The starting design was a 71-residue minibinder that lay against its target, a Panacea domain-containing protein from Rhodopseudomonas, mainly through its first helix.

Target sequence: MTTFSTAPYDAREIANYLLDYADRKRLDLTQISLLKLIYFCHGWYLVYKERPLIKNEFEAWENGPVVRVVRDAFKHHGKFKIDTRASKFDLLTGEVLAVRPNLLPDDGKFVEEIFDLYQGFGPWDLRDLTHDEGSPWAKLWNSEEVIARFGMRIRDEEIRAHFSLKGIRNSV

Starting binder: MSRRSRARREFLALFEKGILNHYYRRLSRDAAARGGSLSSVTVRRMRRAVRRLMRRGRGFSYREFVRLLRR

This is the structural model for those sequences.
């Protein structure tokens, strides 16, 4: 028996987990959907588990929050469905290593539950959710500070604040 | 009721509220563009429409939300 991976995970492990789960559900994922699902998994994990799901940083891009290692792994698919899995390069051995998901069972269940909540949204509807006024992305993207816009890191504190009851309670 | 069950119910309530607020903002912008605003009756109907979408679990889009709102 091998030991499970624990949070915070490499985002590529979460990406491959979501792709495997989507395959079992007979659902296709594009880059946009995958990146946004990772963002939503991370955001709800911060609120529910009070710690980060992934170790990687989100950046503010035109179409919402992006994790660069995941974007780079799947950018060759363009706008089409993803039919590959992320791998990573081992600097010590020079080998390309498969990223095989081995999440703690409770974390796997959490990620699957988030997927199931969002699976009925199209990629652009998911993107639109991230663009809401007052969202972490919107605060950076619409910042008057020019040097802070594109590629700016979206801090976990801002993400957690947005997904919390506090931010949600201040509307209708 | 168990701590796990209560936590899940609270989580789903937050998720529902988030979706409602998202559609509220879009609908408010549409109303404002026509020189109007949303009534309290419309807001109650929005909650019902979002709950119907959540029970169905698919076909989440602004267009479908508006369709359910108008029925």
């Amino acid at each position: 028996m091998t030991t499970f991976s624990t949070a915070p995970y490499d985002a590529r492990e979460i990406a491959n987990y979501l792709l495997d789960y989507a395959d079992r559900k007979r659902l296709d994922l594009t880059q946009i959907s995958l990146l946004k699902l990772i963002y939503f998994c991370h955001g709800w994990y911060l609120v529910y588990k009070e710690r980060p799901l992934i170790k990687n940083e989100f950046e503010a891009w035109e179409n919402g929050p992006v994790v660069r290692v995941v974007r780079d792994a799947f950018k060759h698919h363009g706008k089409f469905k993803i039919d590959t899995r992320a791998s990573k390069f081992d600097l010590l051995t020079g080998e390309v290593l498969a990223v095989r998901p081995n999440l703690l069972p409770d974390d796997g269940k959490f990620v699957e539950e988030i997927f199931d909540l969002y699976q009925g949204f199209g990629p652009w509807d998911l993107r639109d959710l991230t663009h809401d006024e007052g969202s972490p992305w919107a605060k950076l993207w619409n910042s008057e500070e020019v040097i802070a816009r594109f590629g700016m890191r979206i801090r976990d504190e801002e993400i957690r604040a947005h997904f919390s009851l506090k931010g949600i309670r201040n509307s209708v | 009721m168990s701590r796990r069950s209560r936590a899940r119910r609270e989580f789903l309530a937050l998720f529902e509220k988030g979706i409602l607020n998202h559609y509220y903002r879009r609908l408010s912008r549409d109303a404002a563009a026509r020189g109007g605003s949303l009534s309290s009756v419309t807001v109650r109907r929005m909650r019902r429409a979002v709950r119907r979408l959540m029970r169905r679990g698919r076909g989440f889009s602004y267009r479908e939300f508006v369709r359910l709102l108008r029925r």

All structures and binding outcomes here were computed, not measured. The binder's Phe11, Leu12, Leu14 and Phe15 covered a hydrophobic patch that included the target's Trp44, Ile114 and Leu117. Farther along, its His22, Arg25 and Arg26 faced the target's acidic Asp128 and Asp132, while Phe60, in a binder loop, hydrogen-bonded backbone to backbone with the target's Gly120.

The first step changed Arg25 to Gln, and for this variant we expected stronger binding than at the start. The arginine had formed a salt bridge with the target's Asp132. Glutamine instead packed against Asp132 and Glu133 and hydrogen-bonded to the Glu133 backbone, a fit that apparently outweighed the lost charge pair. This became the current lead.

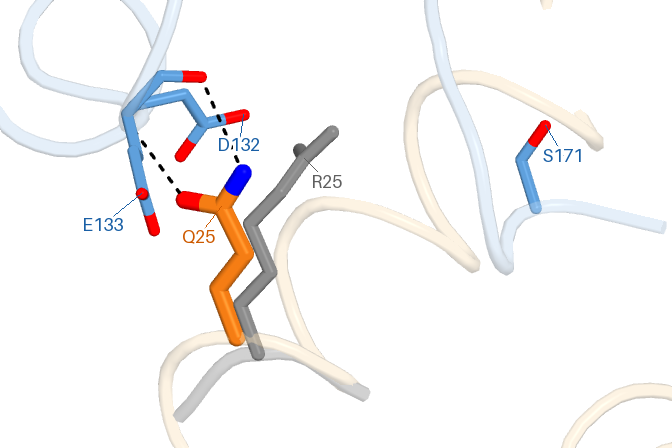
Arg25 to Gln near Asp132 and Glu133, with the old side chain gray, the new one orange and target residues blue. Throughout, dashed lines are the polar contacts of just the one model drawn; a bond that most other predictions lack is treated as absent in the text.

Leu12 to Val came next: a probable large impairment. Leucine had rested on the target's Leu117, whereas the shorter valine made no lasting contact, and the binder loop lost its backbone bonds to Gly120. Valine's shorter reach and poorer fit to helices may both have mattered. Leu12 stayed.

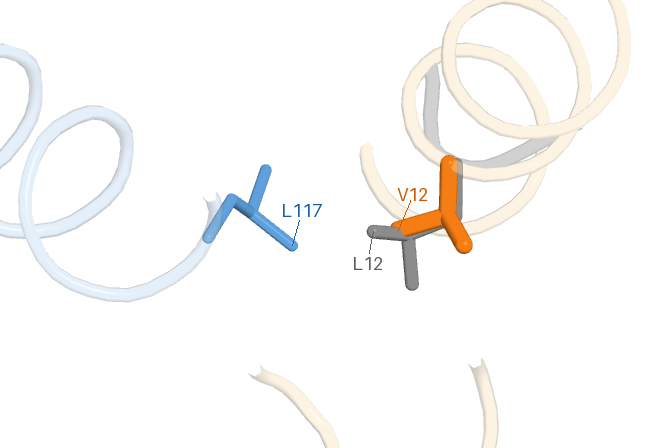
Leu12 to Val beside the target's Leu117.

With Phe11 changed to Leu, recognition of the target was predicted to improve. The ring had touched the target's Trp44, Tyr48, Ile114 and Leu117; leucine kept Trp44 and Ile114, and the binder's Leu20 picked up Val172. Perhaps the smaller side chain let the helix settle more comfortably. The substitution joined the current lead.

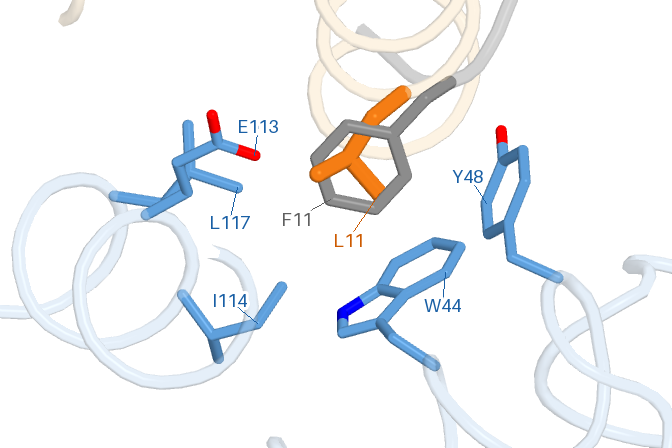
Phe11 to Leu among the target's Trp44, Tyr48, Ile114 and Leu117.

The computed verdict on Glu10 to Ile, Phe15 to Gln, Arg47 to Pro and Phe60 to Tyr together was greatly reduced binding. No reliable placement emerged, and the set was dropped. Removing the Phe15 ring from the target's Trp44, Leu117 and Tyr118 was one plausible cause and putting proline in the second helix another, but the step could not separate them.

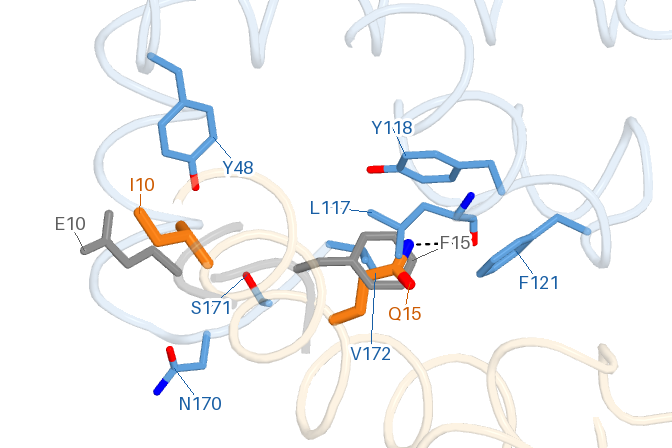
Phe15 to Gln and Glu10 to Ile, with target residues including Tyr48, Leu117 and Tyr118.

For the Ala7 to Arg variant, we expected binding on par with the current lead's. Alanine had made no stable contact. Arginine reached the target's Tyr48 but came near the like-charged Lys49, and the binder's Leu12 slipped off Leu117. Gains and costs seemingly cancelled, and the lead was unchanged.

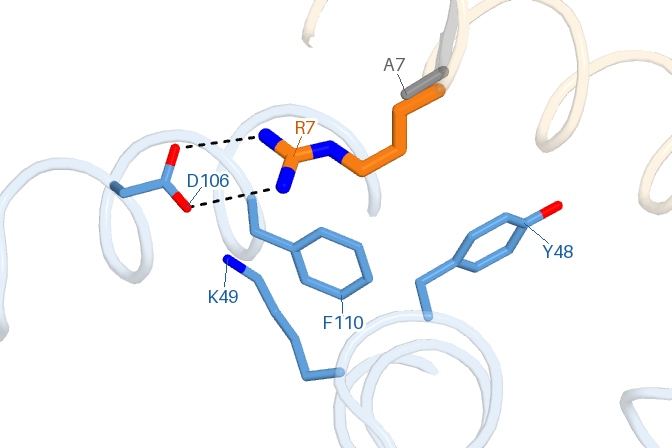
Ala7 to Arg near the target's Tyr48, Lys49, Asp106 and Phe110.

Arg47 to Gln, in the second helix, was a probable impairment. Arginine had only grazed the target's Val172 and glutamine held nothing steadily, so local contacts explained little. Elsewhere, the binder's Arg26 lost its salt bridge to Asp128 and the loop lost its bonds to Gly120, suggesting an indirect effect. Arg47 was retained.

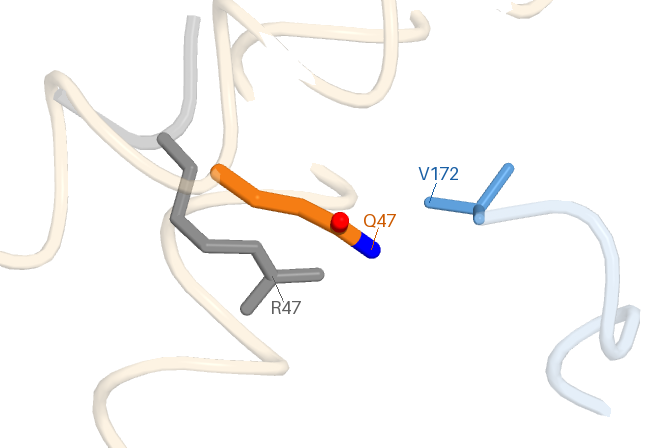
Arg47 to Gln near the target's Val172.

When His22 became Ile, predicted recognition deteriorated sharply. Histidine had packed against the target's Asp128, Leu129 and Asp132 and hydrogen-bonded to Asp132; with isoleucine, the binder could not be placed with confidence. A branched hydrocarbon cannot supply that bond and likely suited the acidic surroundings poorly. His22 stayed.

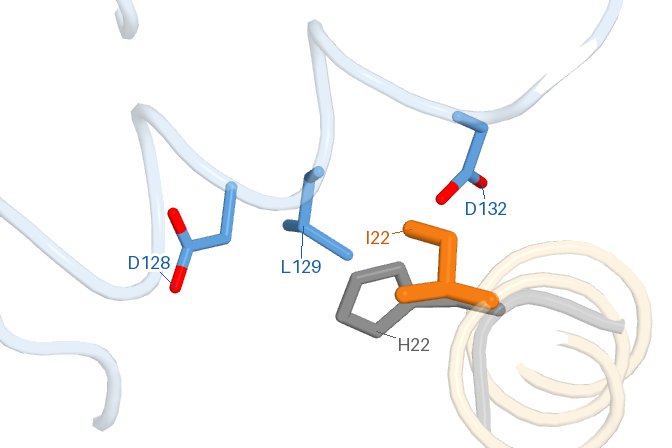
His22 to Ile, laid onto the earlier design's pose, with the target's Asp128, Leu129 and Asp132.

The computed verdict on Ile19 to Lys was essentially unchanged binding. Isoleucine had packed on the target's Phe121 and Leu129. Lysine kept Phe121 and hydrogen-bonded to the backbone of Leu117 and Gln119, but the binder sat differently, so the two side chains were not necessarily interchangeable. The current lead kept Ile19.

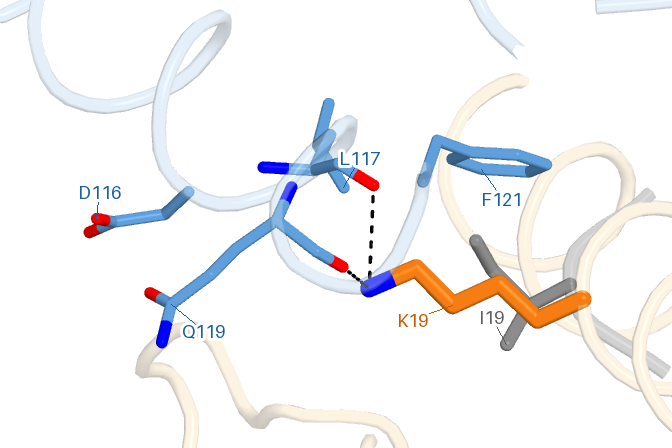
Ile19 to Lys, with the old binder laid onto the new pose, near the target's Leu117, Gln119 and Phe121.

For the Tyr24 to Asp variant, we expected far weaker binding. In the current lead, tyrosine hydrogen-bonded to the target's Arg169 and packed against it and Val172. Aspartate, although opposite in charge to Arg169, engaged neither, presumably being too short. The binder's Leu14 and Lys17 also left Leu165, and the variant was discarded.

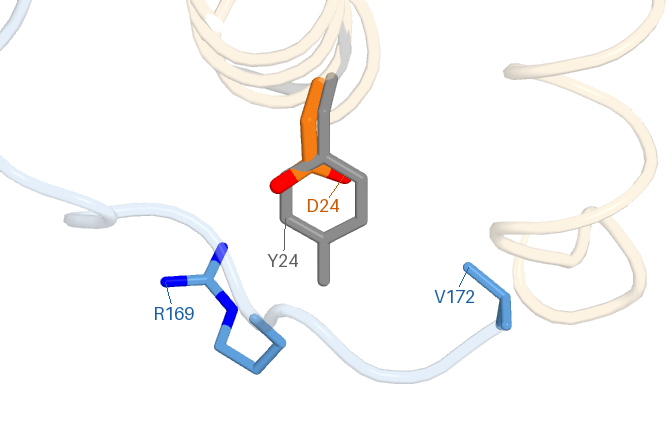
Tyr24 to Asp near the target's Arg169 and Val172.

Gln25 to Lys was a probable impairment. Lysine preserved the hydrogen bond to the target's Glu133 backbone but lost the packing on Asp132 and Glu133. Glutamine had now outperformed both positive residues, suggesting that fit mattered more than charge here, and it remained.

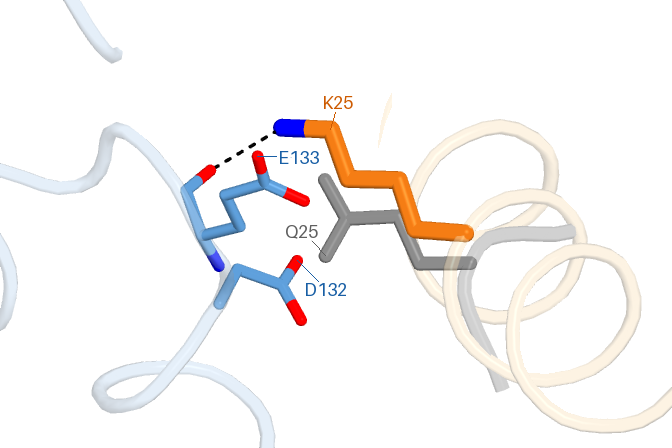
Gln25 to Lys beside the target's Asp132 and Glu133.

With Ala7 to Arg, Leu14 to Gly, Gly18 to His and Ser61 to Asn combined, recognition was predicted to improve. Gly14 gave up most of leucine's contact with the target's Trp44 and Leu165, while His18, one turn along, packed on both and on His162 and Phe163. Glycine may have made room for the ring. Arg7, though still near Lys49, now formed salt bridges with Asp106 and Glu113 and packed on Phe110. Asn61, like serine, merely brushed Asp125. No single substitution could be credited, and Arg7 alone had made little difference. All four entered the current lead.

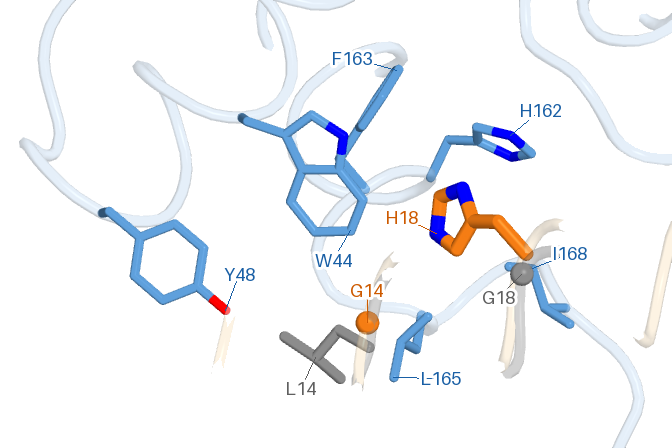
Gly18 to His and Leu14 to Gly near the target's Trp44, His162, Phe163 and Leu165.

The computed verdict on Lys17 to Glu was about the same binding. Lysine's packing on the target's Leu165 gave way to glancing contact with Gly167 and Ile168, while the binder's His18 gained a hydrogen bond to the His162 backbone. Either charge seemed tolerable, and Lys17 stayed.

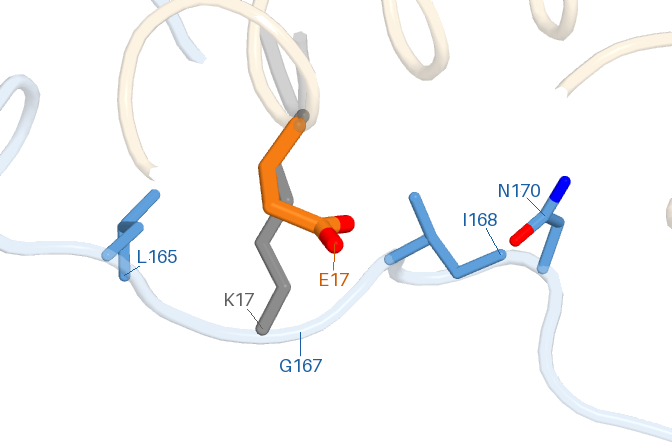
Lys17 to Glu near the target's Leu165, Gly167 and Ile168.

For the Arg55 to Ala variant, we expected binding level with the current lead's. Neither side chain engaged the target from this spot on the second helix, which probably explained the indifference. The substitution was not carried forward.

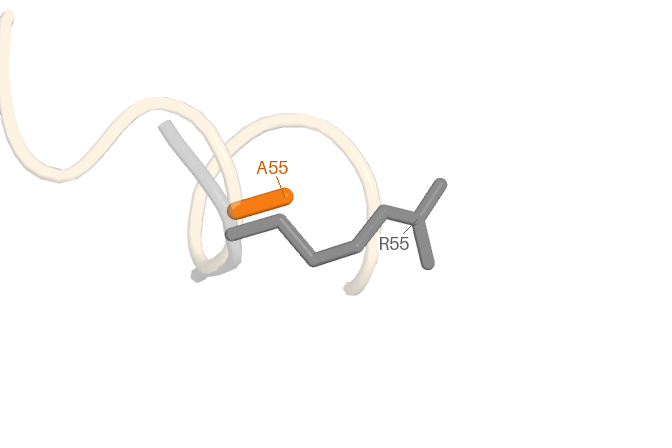
Arg55 to Ala, with no target residue close enough to be drawn.

Leu12 to Ala, His18 to Phe, Tyr24 to Arg and Asn61 to Ser together were a probable impairment. Phe18 kept histidine's packing partners and added the target's Ile168, while positions 12 and 61 had little contact before or after. Arg24, however, sat near the like-charged Arg169, and the loop's bonds to Gly120 disappeared. Either could have contributed, and the set was dropped.

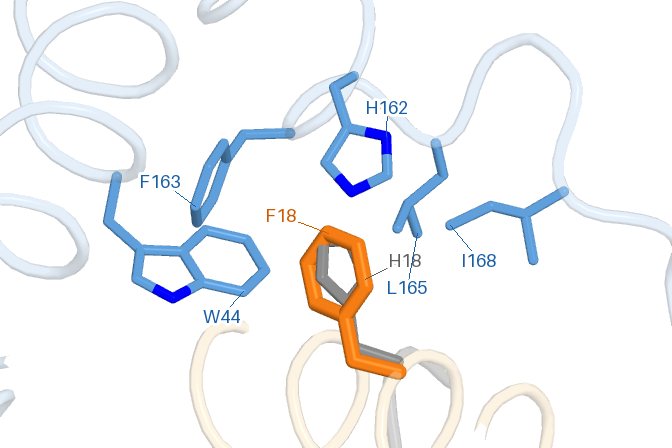
His18 to Phe among the target's Trp44, His162, Phe163, Leu165 and Ile168.

With Glu10 to Met, His22 to Lys, Arg58 to Ser and Phe60 to Tyr, recognition was predicted to deteriorate greatly. Lys22 still touched the target's Leu129 and Asp132 but lacked histidine's hydrogen bond. Met10 lost a backbone hydrogen bond with Tyr48, and Ser58, like arginine, only skimmed Gly120. Tyr60 kept its packing, but the loop's backbone bonds were gone. The loss at position 22 echoed the isoleucine result, though blame could not be assigned, and none of these was kept.

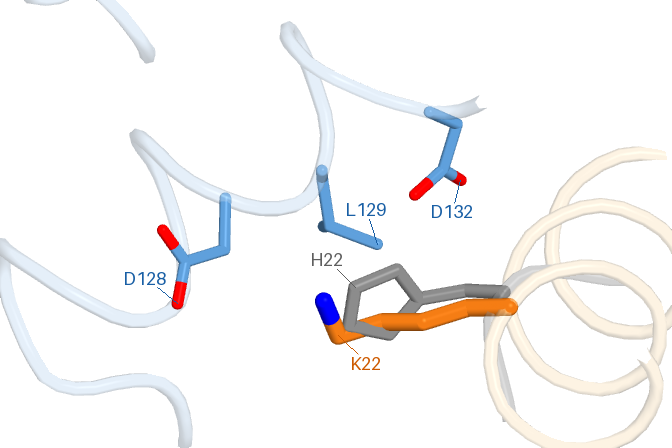
His22 to Lys beside the target's Asp128, Leu129 and Asp132.

The best design therefore carried Arg7, Leu11, Gly14, His18, Gln25 and Asn61. Its modelled interface was confident, and its predicted binding far better than the start's.

Final binder: MSRRSRRRRELLAGFEKHILNHYYQRLSRDAAARGGSLSSVTVRRMRRAVRRLMRRGRGFNYREFVRLLRR

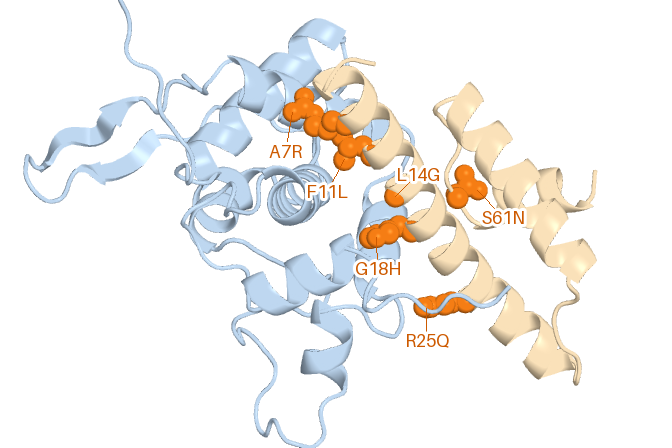
The final complex, with the target pale blue, the binder pale orange and side chains that differ from the start as orange spheres.

Overall, the predictions favored a first helix with a well-fitted hydrophobic face: leucine over phenylalanine at 11, against the target's Trp44 and Ile114, leucine over valine at 12, and the Phe15 ring on Leu117 and Tyr118, though Phe15 was never varied alone. His18 against Trp44, His162, Phe163 and Leu165 was favored as part of a set with Gly14, Asn61 and Arg7, which reached Asp106 and Glu113.

At the target's acidic patch around Asp132, the predictions favored hydrogen-bonding side chains that also packed well, His22 and a neutral Gln25. They also favored keeping Tyr24, Arg47 and the backbone bonds from the binder's Gly59 and Phe60 to the target's Gly120, whose loss repeatedly accompanied weaker predicted binding. Positions 17 and 55 appeared tolerant. The choices to avoid were isoleucine at 22, aspartate at 24, and positive charge at 25 simply because the target there is acidic.